# Minibinder variants against a Moritella HPt domain-containing protein

The target is an HPt domain-containing protein from an unclassified Moritella.

Target sequence: MFIDISDNVRHFFWHYSQERRLPLYQALVGELVNISSETGLVENIDQLNALKHQLKGICRYLSLEFDAQIEVITRRQQLHCMVEHIHGQVVAIADEL

Starting binder sequence: MSLSMKIALDLLKRGSEEDVEVAKVILFFFLGREDSSEIDKGSKEYYIQKLKKLIEEYLKANQ

Here is the predicted structure of the unmutated complex.
Amino acid sequence: MFIDISDNVRHFFWHYSQERRLPLYQALVGELVNISSETGLVENIDQLNALKHQLKGICRYLSLEFDAQIEVITRRQQLHCMVEHIHGQVVAIADEL
Amino acid sequence: MSLSMKIALDLLKRGSEEDVEVAKVILFFFLGREDSSEIDKGSKEYYIQKLKKLIEEYLKANQ
Repeated sequence: MFIDISDNVRHFFWHYSQERRLPLYQALVGELVNISSETGLVENIDQLNALKHQLKGICRYLSLEFDAQIEVITRRQQLHCMVEHIHGQVVAIADEL
Repeated sequence: MSLSMKIALDLLKRGSEEDVEVAKVILFFFLGREDSSEIDKGSKEYYIQKLKKLIEEYLKANQ
């Protein structure tokens, strides 16, 4: 799960014009931060599943085949750890955009 | 209204082909509002109407 995904993140942004990278970056980071914060507020499986669904959409668009890894998550701390890793990888490439 | 939604709405207001594509990515994939199997089949006009409907539903849910 803690695989280096920086090349996938760079490749995703490089498909778009320079002018669109900033809004994409802000939206991506914003939603990763929102998911991370919301994992701490999860009280039931429906809330957890909603966050898992959102993260699957993000990963799929970054060309990360993490559907199975996300699907097996059953606890909010597991999801938090995964989201924080992805978030850190995205932030790490900010200067290259 | 979230930052991501505001960004998407601003892009839809600009309305270029790339702006609409970026808004689609934000609303359908980052916010998790759409079955991805349907997104690749629609015309630009279809996606704009879908996005307007989703945005309206999101705003109602956050009243």

All structures and binding effects here are computed rather than measured, and may be mistaken.

## Helix 2 and the loop beyond it

I26L changes binder Ile26, which rests against target Ala27 in the starting design, the initial reference. So, I26L versus the reference: the variant is predicted to bind more weakly. It has no reliable bound structure to inspect. Leucine is equally large and hydrophobic, so the branching of isoleucine may matter.

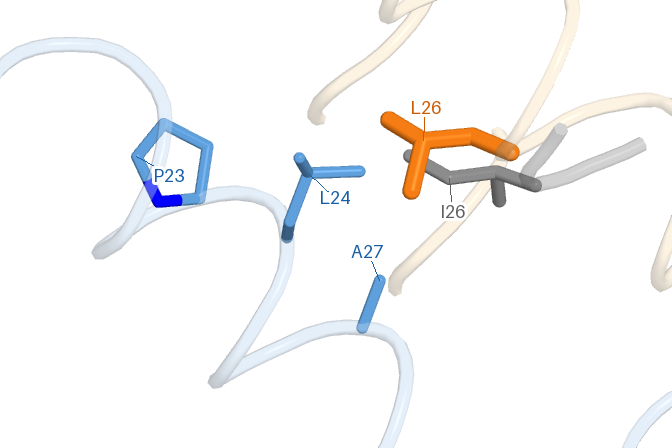
I26L near target Pro23, Leu24 and Ala27, with the old side chain in gray, the new one in orange and target residues in blue. These views use one predicted model apiece and draw its polar contacts as dashes; the text goes by what most predictions agree on, which may be fewer bonds.

E34T/Y47R changes binder Glu34, in the loop after helix 2, and Tyr47, in helix 4. Neither touches the target consistently. I'd call the pair a big winner for predicted binding, and it becomes the reference. Thr34 lies against target Gly57, Arg60 and Tyr61, while Arg47 finds no lasting partner. Binder Arg14 gains a salt bridge to target Glu19, and binder Val25 and Ile26 reach target Phe12 and Pro23, respectively. Compact threonine may let the loop settle onto the target, though neither replacement is tested alone.

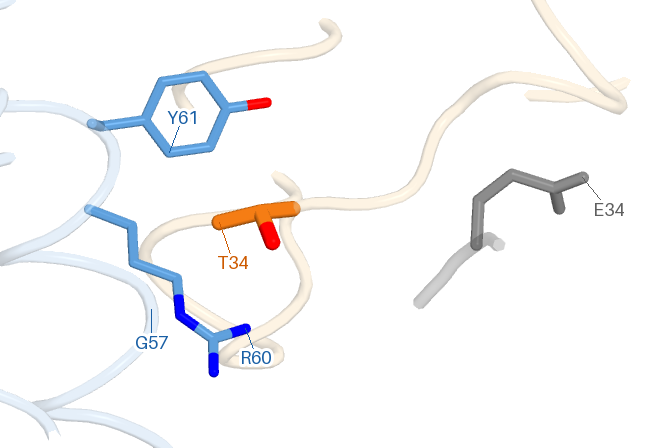
E34T beside target Gly57, Arg60 and Tyr61, with the old binder overlaid on the new pose.

## Helix 1 and the near end of helix 2

S4N/E21I replaces binder Ser4, which hydrogen-bonds to target Glu31, and binder Glu21, which grazes target Tyr16. Applied to the reference, it yields a looser predicted binder. Asn4 keeps the Glu31 bond and adds packing and a backbone hydrogen bond at target Ala27, while Ile21 remains peripheral. Farther off, binder Phe29 loses its backbone hydrogen bond to target Gln54. A larger residue 4 might shift how the binder sits, but either replacement could be responsible.

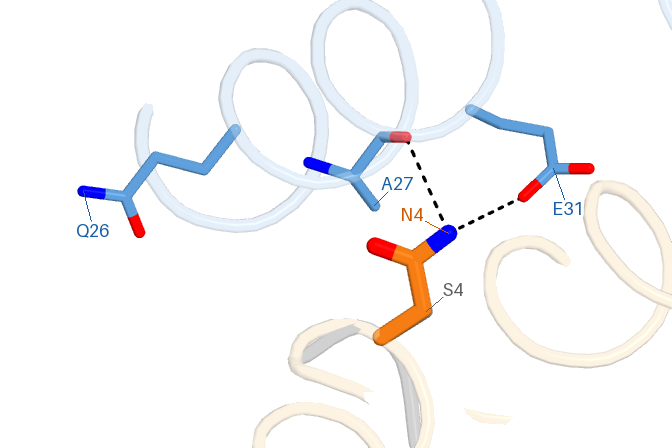
S4N with target Gln26, Ala27 and Glu31.

I7L/E18D alters binder Ile7, which touches target Pro23, and binder Glu18, which hydrogen-bonds to the side chain and backbone of target Ser17 and forms a salt bridge with target Arg20. The sequence containing both is predicted to bind far more loosely, and its placement is uncertain. Aspartate keeps the charge but may be too short for those bonds; the leucine could also contribute.

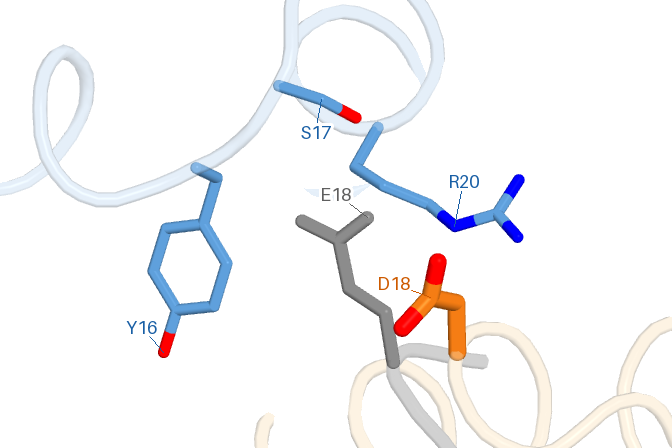
E18D with target Tyr16, Ser17 and Arg20.

E18L/G32N changes the same glutamate along with binder Gly32, a loop residue whose backbone hydrogen-bonds to target His53. So, this variant versus the reference: computed binding is much weaker. No dependable complex emerges. Leucine cannot make glutamate's polar bonds, and asparagine may restrict a loop that relies on glycine's flexibility, but the two effects cannot be separated.

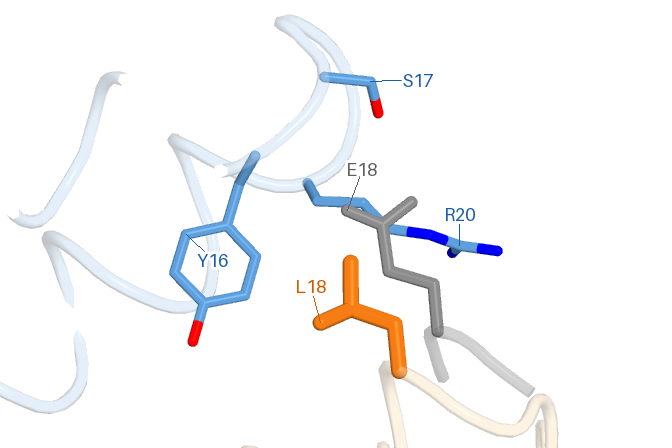
E18L beside target Tyr16, Ser17 and Arg20.

I7L/V22I replaces binder Ile7, against target Pro23, and binder Val22, nestled among target Tyr16, Arg20 and Leu24. I'd call it a heavy loser for predicted binding. The bound arrangement is too uncertain to read. An extra methyl group may crowd position 22, although I7L now appears in two poor variants and is equally suspect.

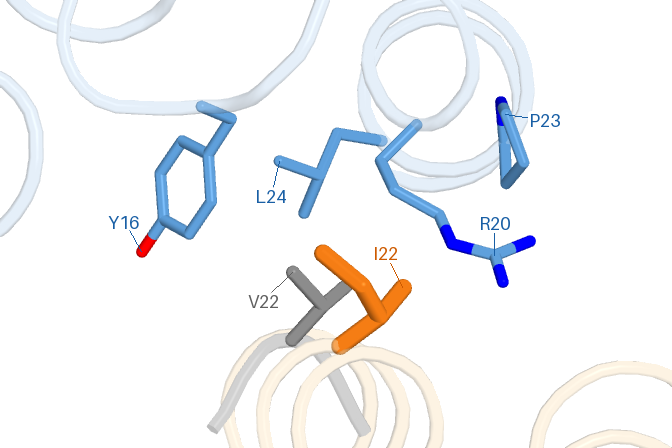
V22I among target Tyr16, Arg20, Pro23 and Leu24.

D19Y changes binder Asp19, another salt-bridge partner of target Arg20. The replacement yields a far looser binder in the prediction. Tyr19 merely leans on Arg20, binder Ser16 loses its hydrogen bond to that arginine, and binder Arg14 loses its salt bridge to target Glu19. The small acid probably organizes a polar network that a bulky, neutral ring cannot sustain.

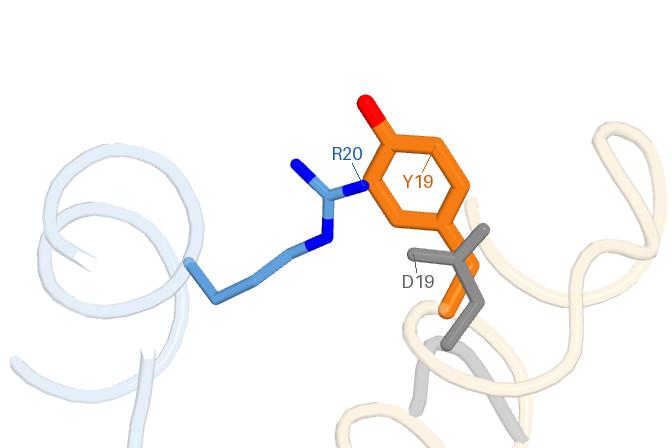
D19Y next to target Arg20.

S4Q puts glutamine in place of binder Ser4, the hydrogen-bond partner of target Glu31. The sequence containing it is expected to bind much more loosely. Gln4 touches target Ala27 and lacks the Glu31 bond. Binder Ile26 and Phe30 lose their respective packing with target Leu24 and Glu31, and binder Phe29 loses its bond to target Gln54. This again suggests that bulk at position 4 disturbs the seating of helix 2.

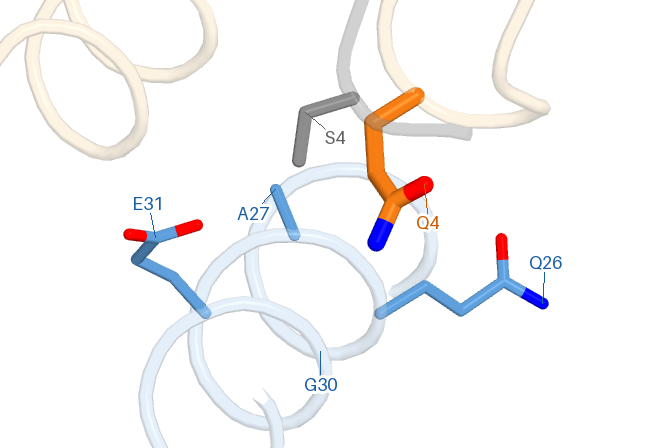
S4Q with target Gln26, Ala27, Gly30 and Glu31.

## Along the edges of helices 1 and 2

L27V shortens binder Leu27, a helix 2 residue without persistent target contact. So, L27V versus the reference: the variant is predicted to bind more tightly, and the replacement is carried forward with E34T/Y47R. Val27 has no regular partner on the target either. Binder Ser4 gains packing with target Ala27 and Glu31 and a hydrogen bond to the Ala27 backbone. Meanwhile, binder Ile26 leaves target Pro23, and binder Phe30 loses a backbone bond to target Gln54. The benefit is presumably indirect, perhaps through packing within the binder.

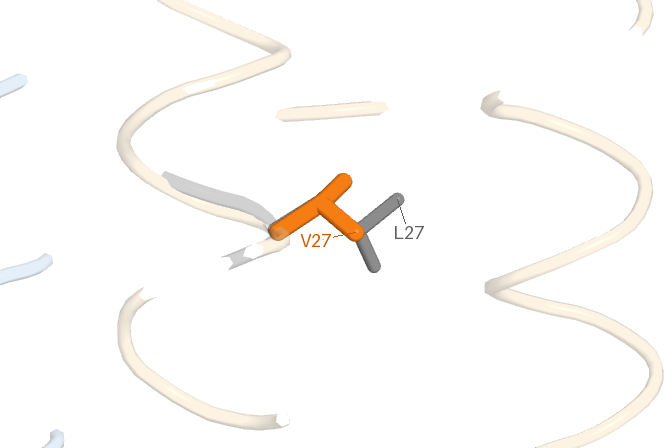
L27V, with no target residue near enough to draw.

I7Y replaces binder Ile7, now lying across target Pro23, Gln26 and Ala27. I'd call I7Y a loser for modelled binding, by a wide margin. Tyr7 retains only Pro23. Binder Phe29 picks up target Ala27, but binder Ser4 loses its hydrogen bonds to the target. The ring may be too large to let helix 1 lie close.

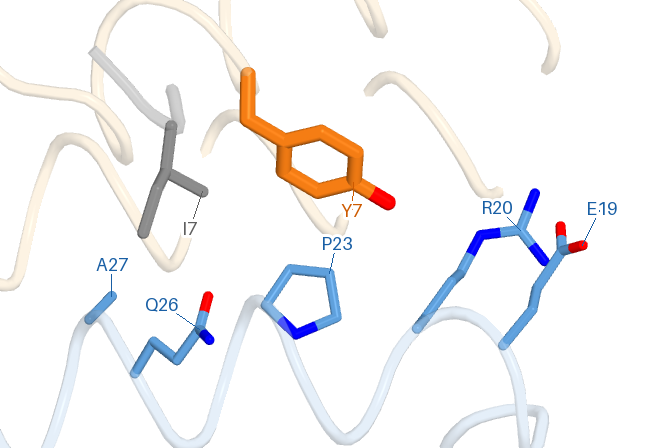
I7Y with target Glu19, Arg20, Pro23, Gln26 and Ala27.

E18L/L31H changes binder Glu18, bonded to target Ser17 and Arg20, and binder Leu31, which brushes target His53. Applied to the reference, it yields much looser predicted binding. Leu18 still touches Arg20 but makes no polar bonds, and His31 stays marginal. Binder Ser16 loses its bond to target Arg20, and binder Phe29 loses its contacts with target Leu24 and Gln54. The broken polar network is a plausible cause, though His31 may share the blame.

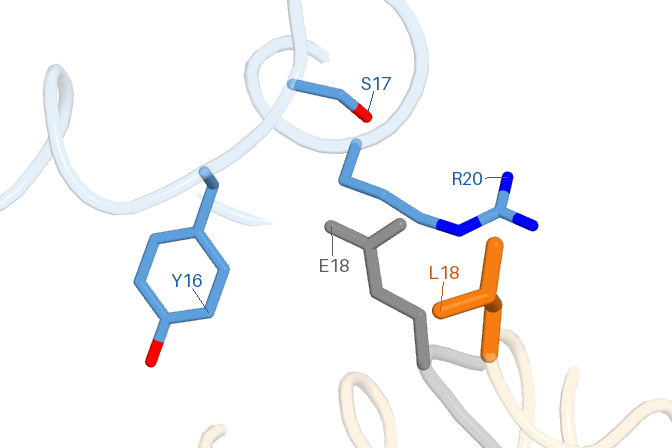
E18L alongside target Tyr16, Ser17 and Arg20.

E18K reverses the charge of binder Glu18, again facing target Ser17 and Arg20. The sequence containing it is predicted to bind more loosely. Lys18 lies along Arg20 without the salt bridge or the Ser17 bonds, and binder Phe29 trades target Leu24 for Ala27. This single replacement supports a preference for an acid here. Its cost is milder than those of the paired replacements at position 18, so lost charge alone probably does not explain them.

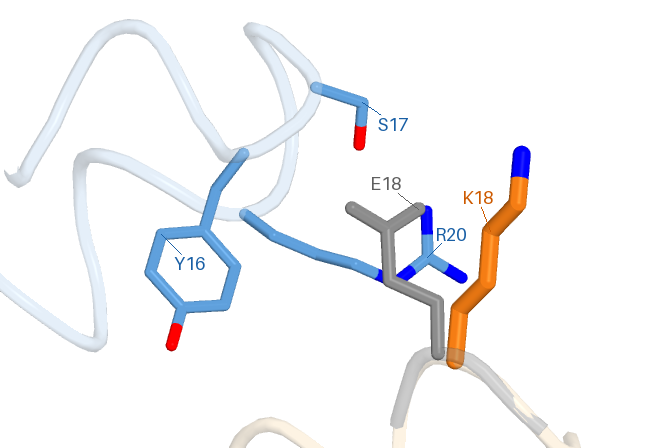
E18K with target Tyr16, Ser17 and Arg20.

S4R replaces binder Ser4, which now touches and hydrogen-bonds to target Ala27 and Glu31. So, S4R versus the reference: predicted binding is far weaker. Arg4 forms a salt bridge with target Glu31, bonds to the backbone of target Gly30 and reaches target Asn34. However, binder Ile7, Phe29 and Phe30 lose packing with target Gln26, Leu24 and Glu31, respectively. A long side chain apparently gains local contacts at the expense of the wider fit.

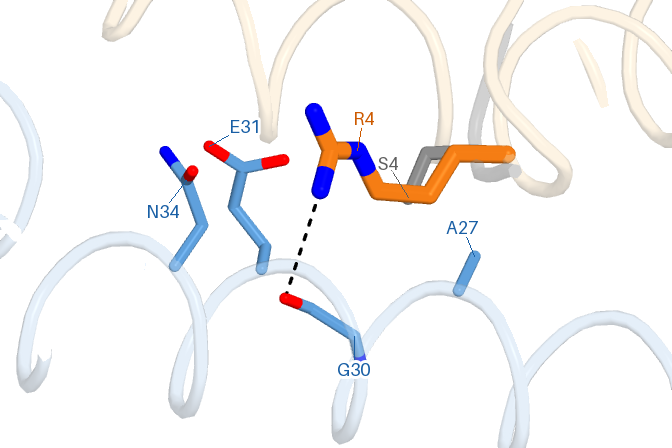
S4R with target Ala27, Gly30, Glu31 and Asn34.

## The hydrophobic center and adjoining loop

F29D/F30A replaces neighboring rings on helix 2. Binder Phe29 sits among target Phe12, Leu24, Leu28, Ile58 and Tyr61, with its backbone bonded to target Gln54, while binder Phe30 rests on target Glu31. I'd call the pair a major loser for computed binding. No trustworthy bound structure results. Placing a charged aspartate in a hydrophobic pocket should be costly, although this variant cannot apportion the loss.

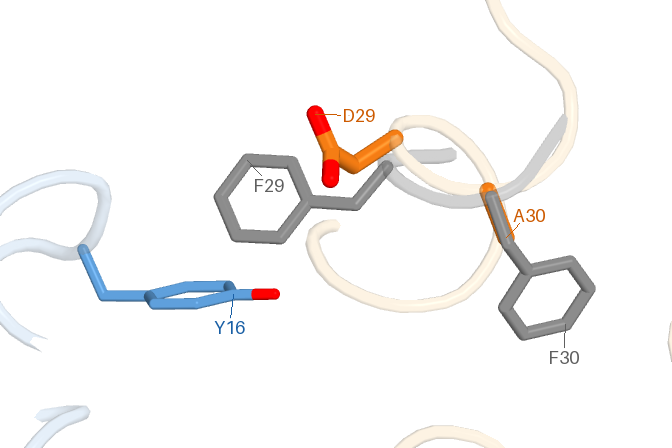
F29D/F30A with target Tyr16, the old binder overlaid on the new pose.

F29W enlarges the ring of binder Phe29 in that same pocket. Applied alone, it yields a far looser modelled binder. Trp29 keeps the hydrophobic neighbors and adds target Ala27, but the backbone bond to target Gln54 disappears, and binder Val25 loses target Phe12. The pocket seems sized for phenylalanine, with tryptophan perhaps propping the helix away.

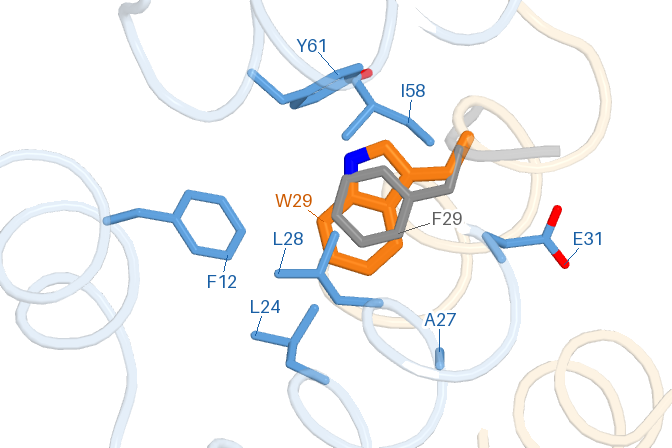
F29W among target Phe12, Leu24, Ala27, Leu28, Glu31, Ile58 and Tyr61.

F30A by itself trims binder Phe30, the ring against target Glu31. The sequence containing it is predicted to bind more tightly and becomes the reference. Ala30 only skims target Glu31 and Gln54, and binder Ser4 loses its bond to the backbone of target Ala27. These contacts do not explain the gain, though a large nonpolar ring may be a poor neighbor for an acid. The result points to F29D as the damaging half of the earlier pair.

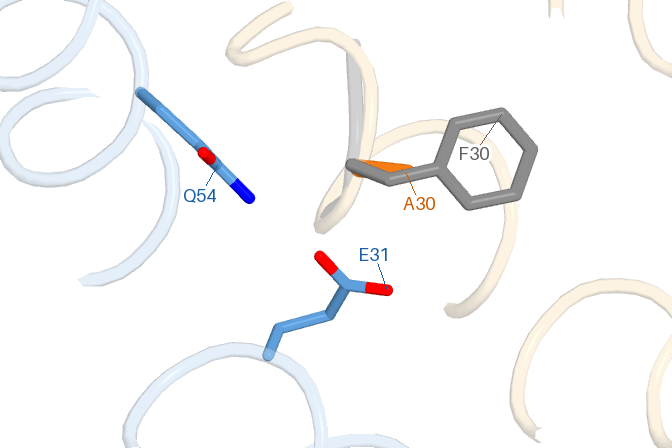
F30A near target Glu31 and Gln54.

V25M/T34M changes binder Val25, against target Phe12, Leu24 and Tyr61, and binder Thr34, against target Gly57, Arg60 and Tyr61. So, this variant versus the reference: expected binding is much weaker. Met25 keeps the same partners, and Met34 exchanges its Tyr61 packing for a backbone hydrogen bond. The backbones of binder Ala30 and Arg33 gain bonds to target Gln54 and Tyr61, respectively. The contacts offer no clear cause; long, flexible methionine may fit less well at either site.

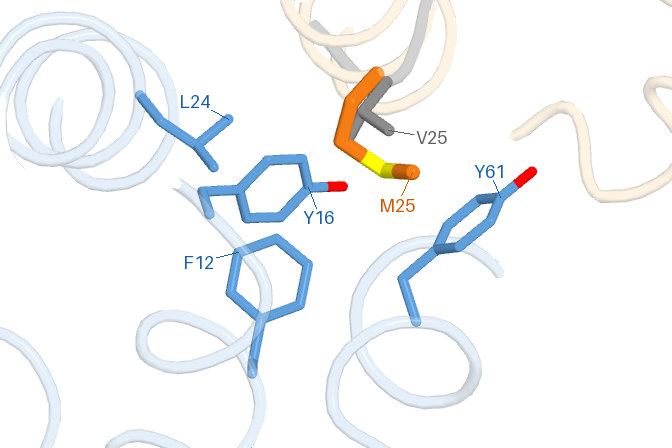
V25M with target Phe12, Tyr16, Leu24 and Tyr61.

## The whole interface

The best design carries L27V/F30A/E34T/Y47R. It is predicted to bind far better than the start, and its interface is modelled with confidence.

Final binder sequence: MSLSMKIALDLLKRGSEEDVEVAKVIVFFALGRTDSSEIDKGSKEYRIQKLKKLIEEYLKANQ

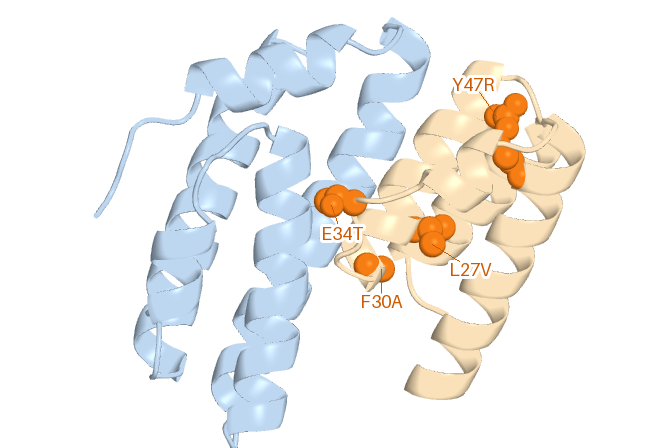
The final complex, with the target in pale blue, the binder in pale orange and side chains that differ from the start as orange spheres.

The predictions favor a closely fitted hydrophobic center. Binder Phe29 fills the pocket formed by target Phe12, Leu24, Leu28, Ile58 and Tyr61, supported by the binder's branched Ile7, Val22, Val25 and Ile26. At one edge, they favor acids at binder positions 18 and 19 to pair with target Arg20, with glutamate at 18 also reaching target Ser17.

Elsewhere they favor small binder residues: serine at 4 and alanine at 30 near target Glu31, and valine at 27 away from direct contact. The preferred loop keeps Gly32 and places Thr34 against target Gly57, Arg60 and Tyr61, although both positions are tested only in pairs, and Thr34 arrives together with binder Arg47.

The predictions argue against extra bulk at binder positions 4 and 7, removing either acid facing target Arg20, and a charge or larger ring at binder position 29. Even swapping isoleucine for leucine at binder position 26 carries a predicted cost, so shape appears to matter alongside hydrophobicity.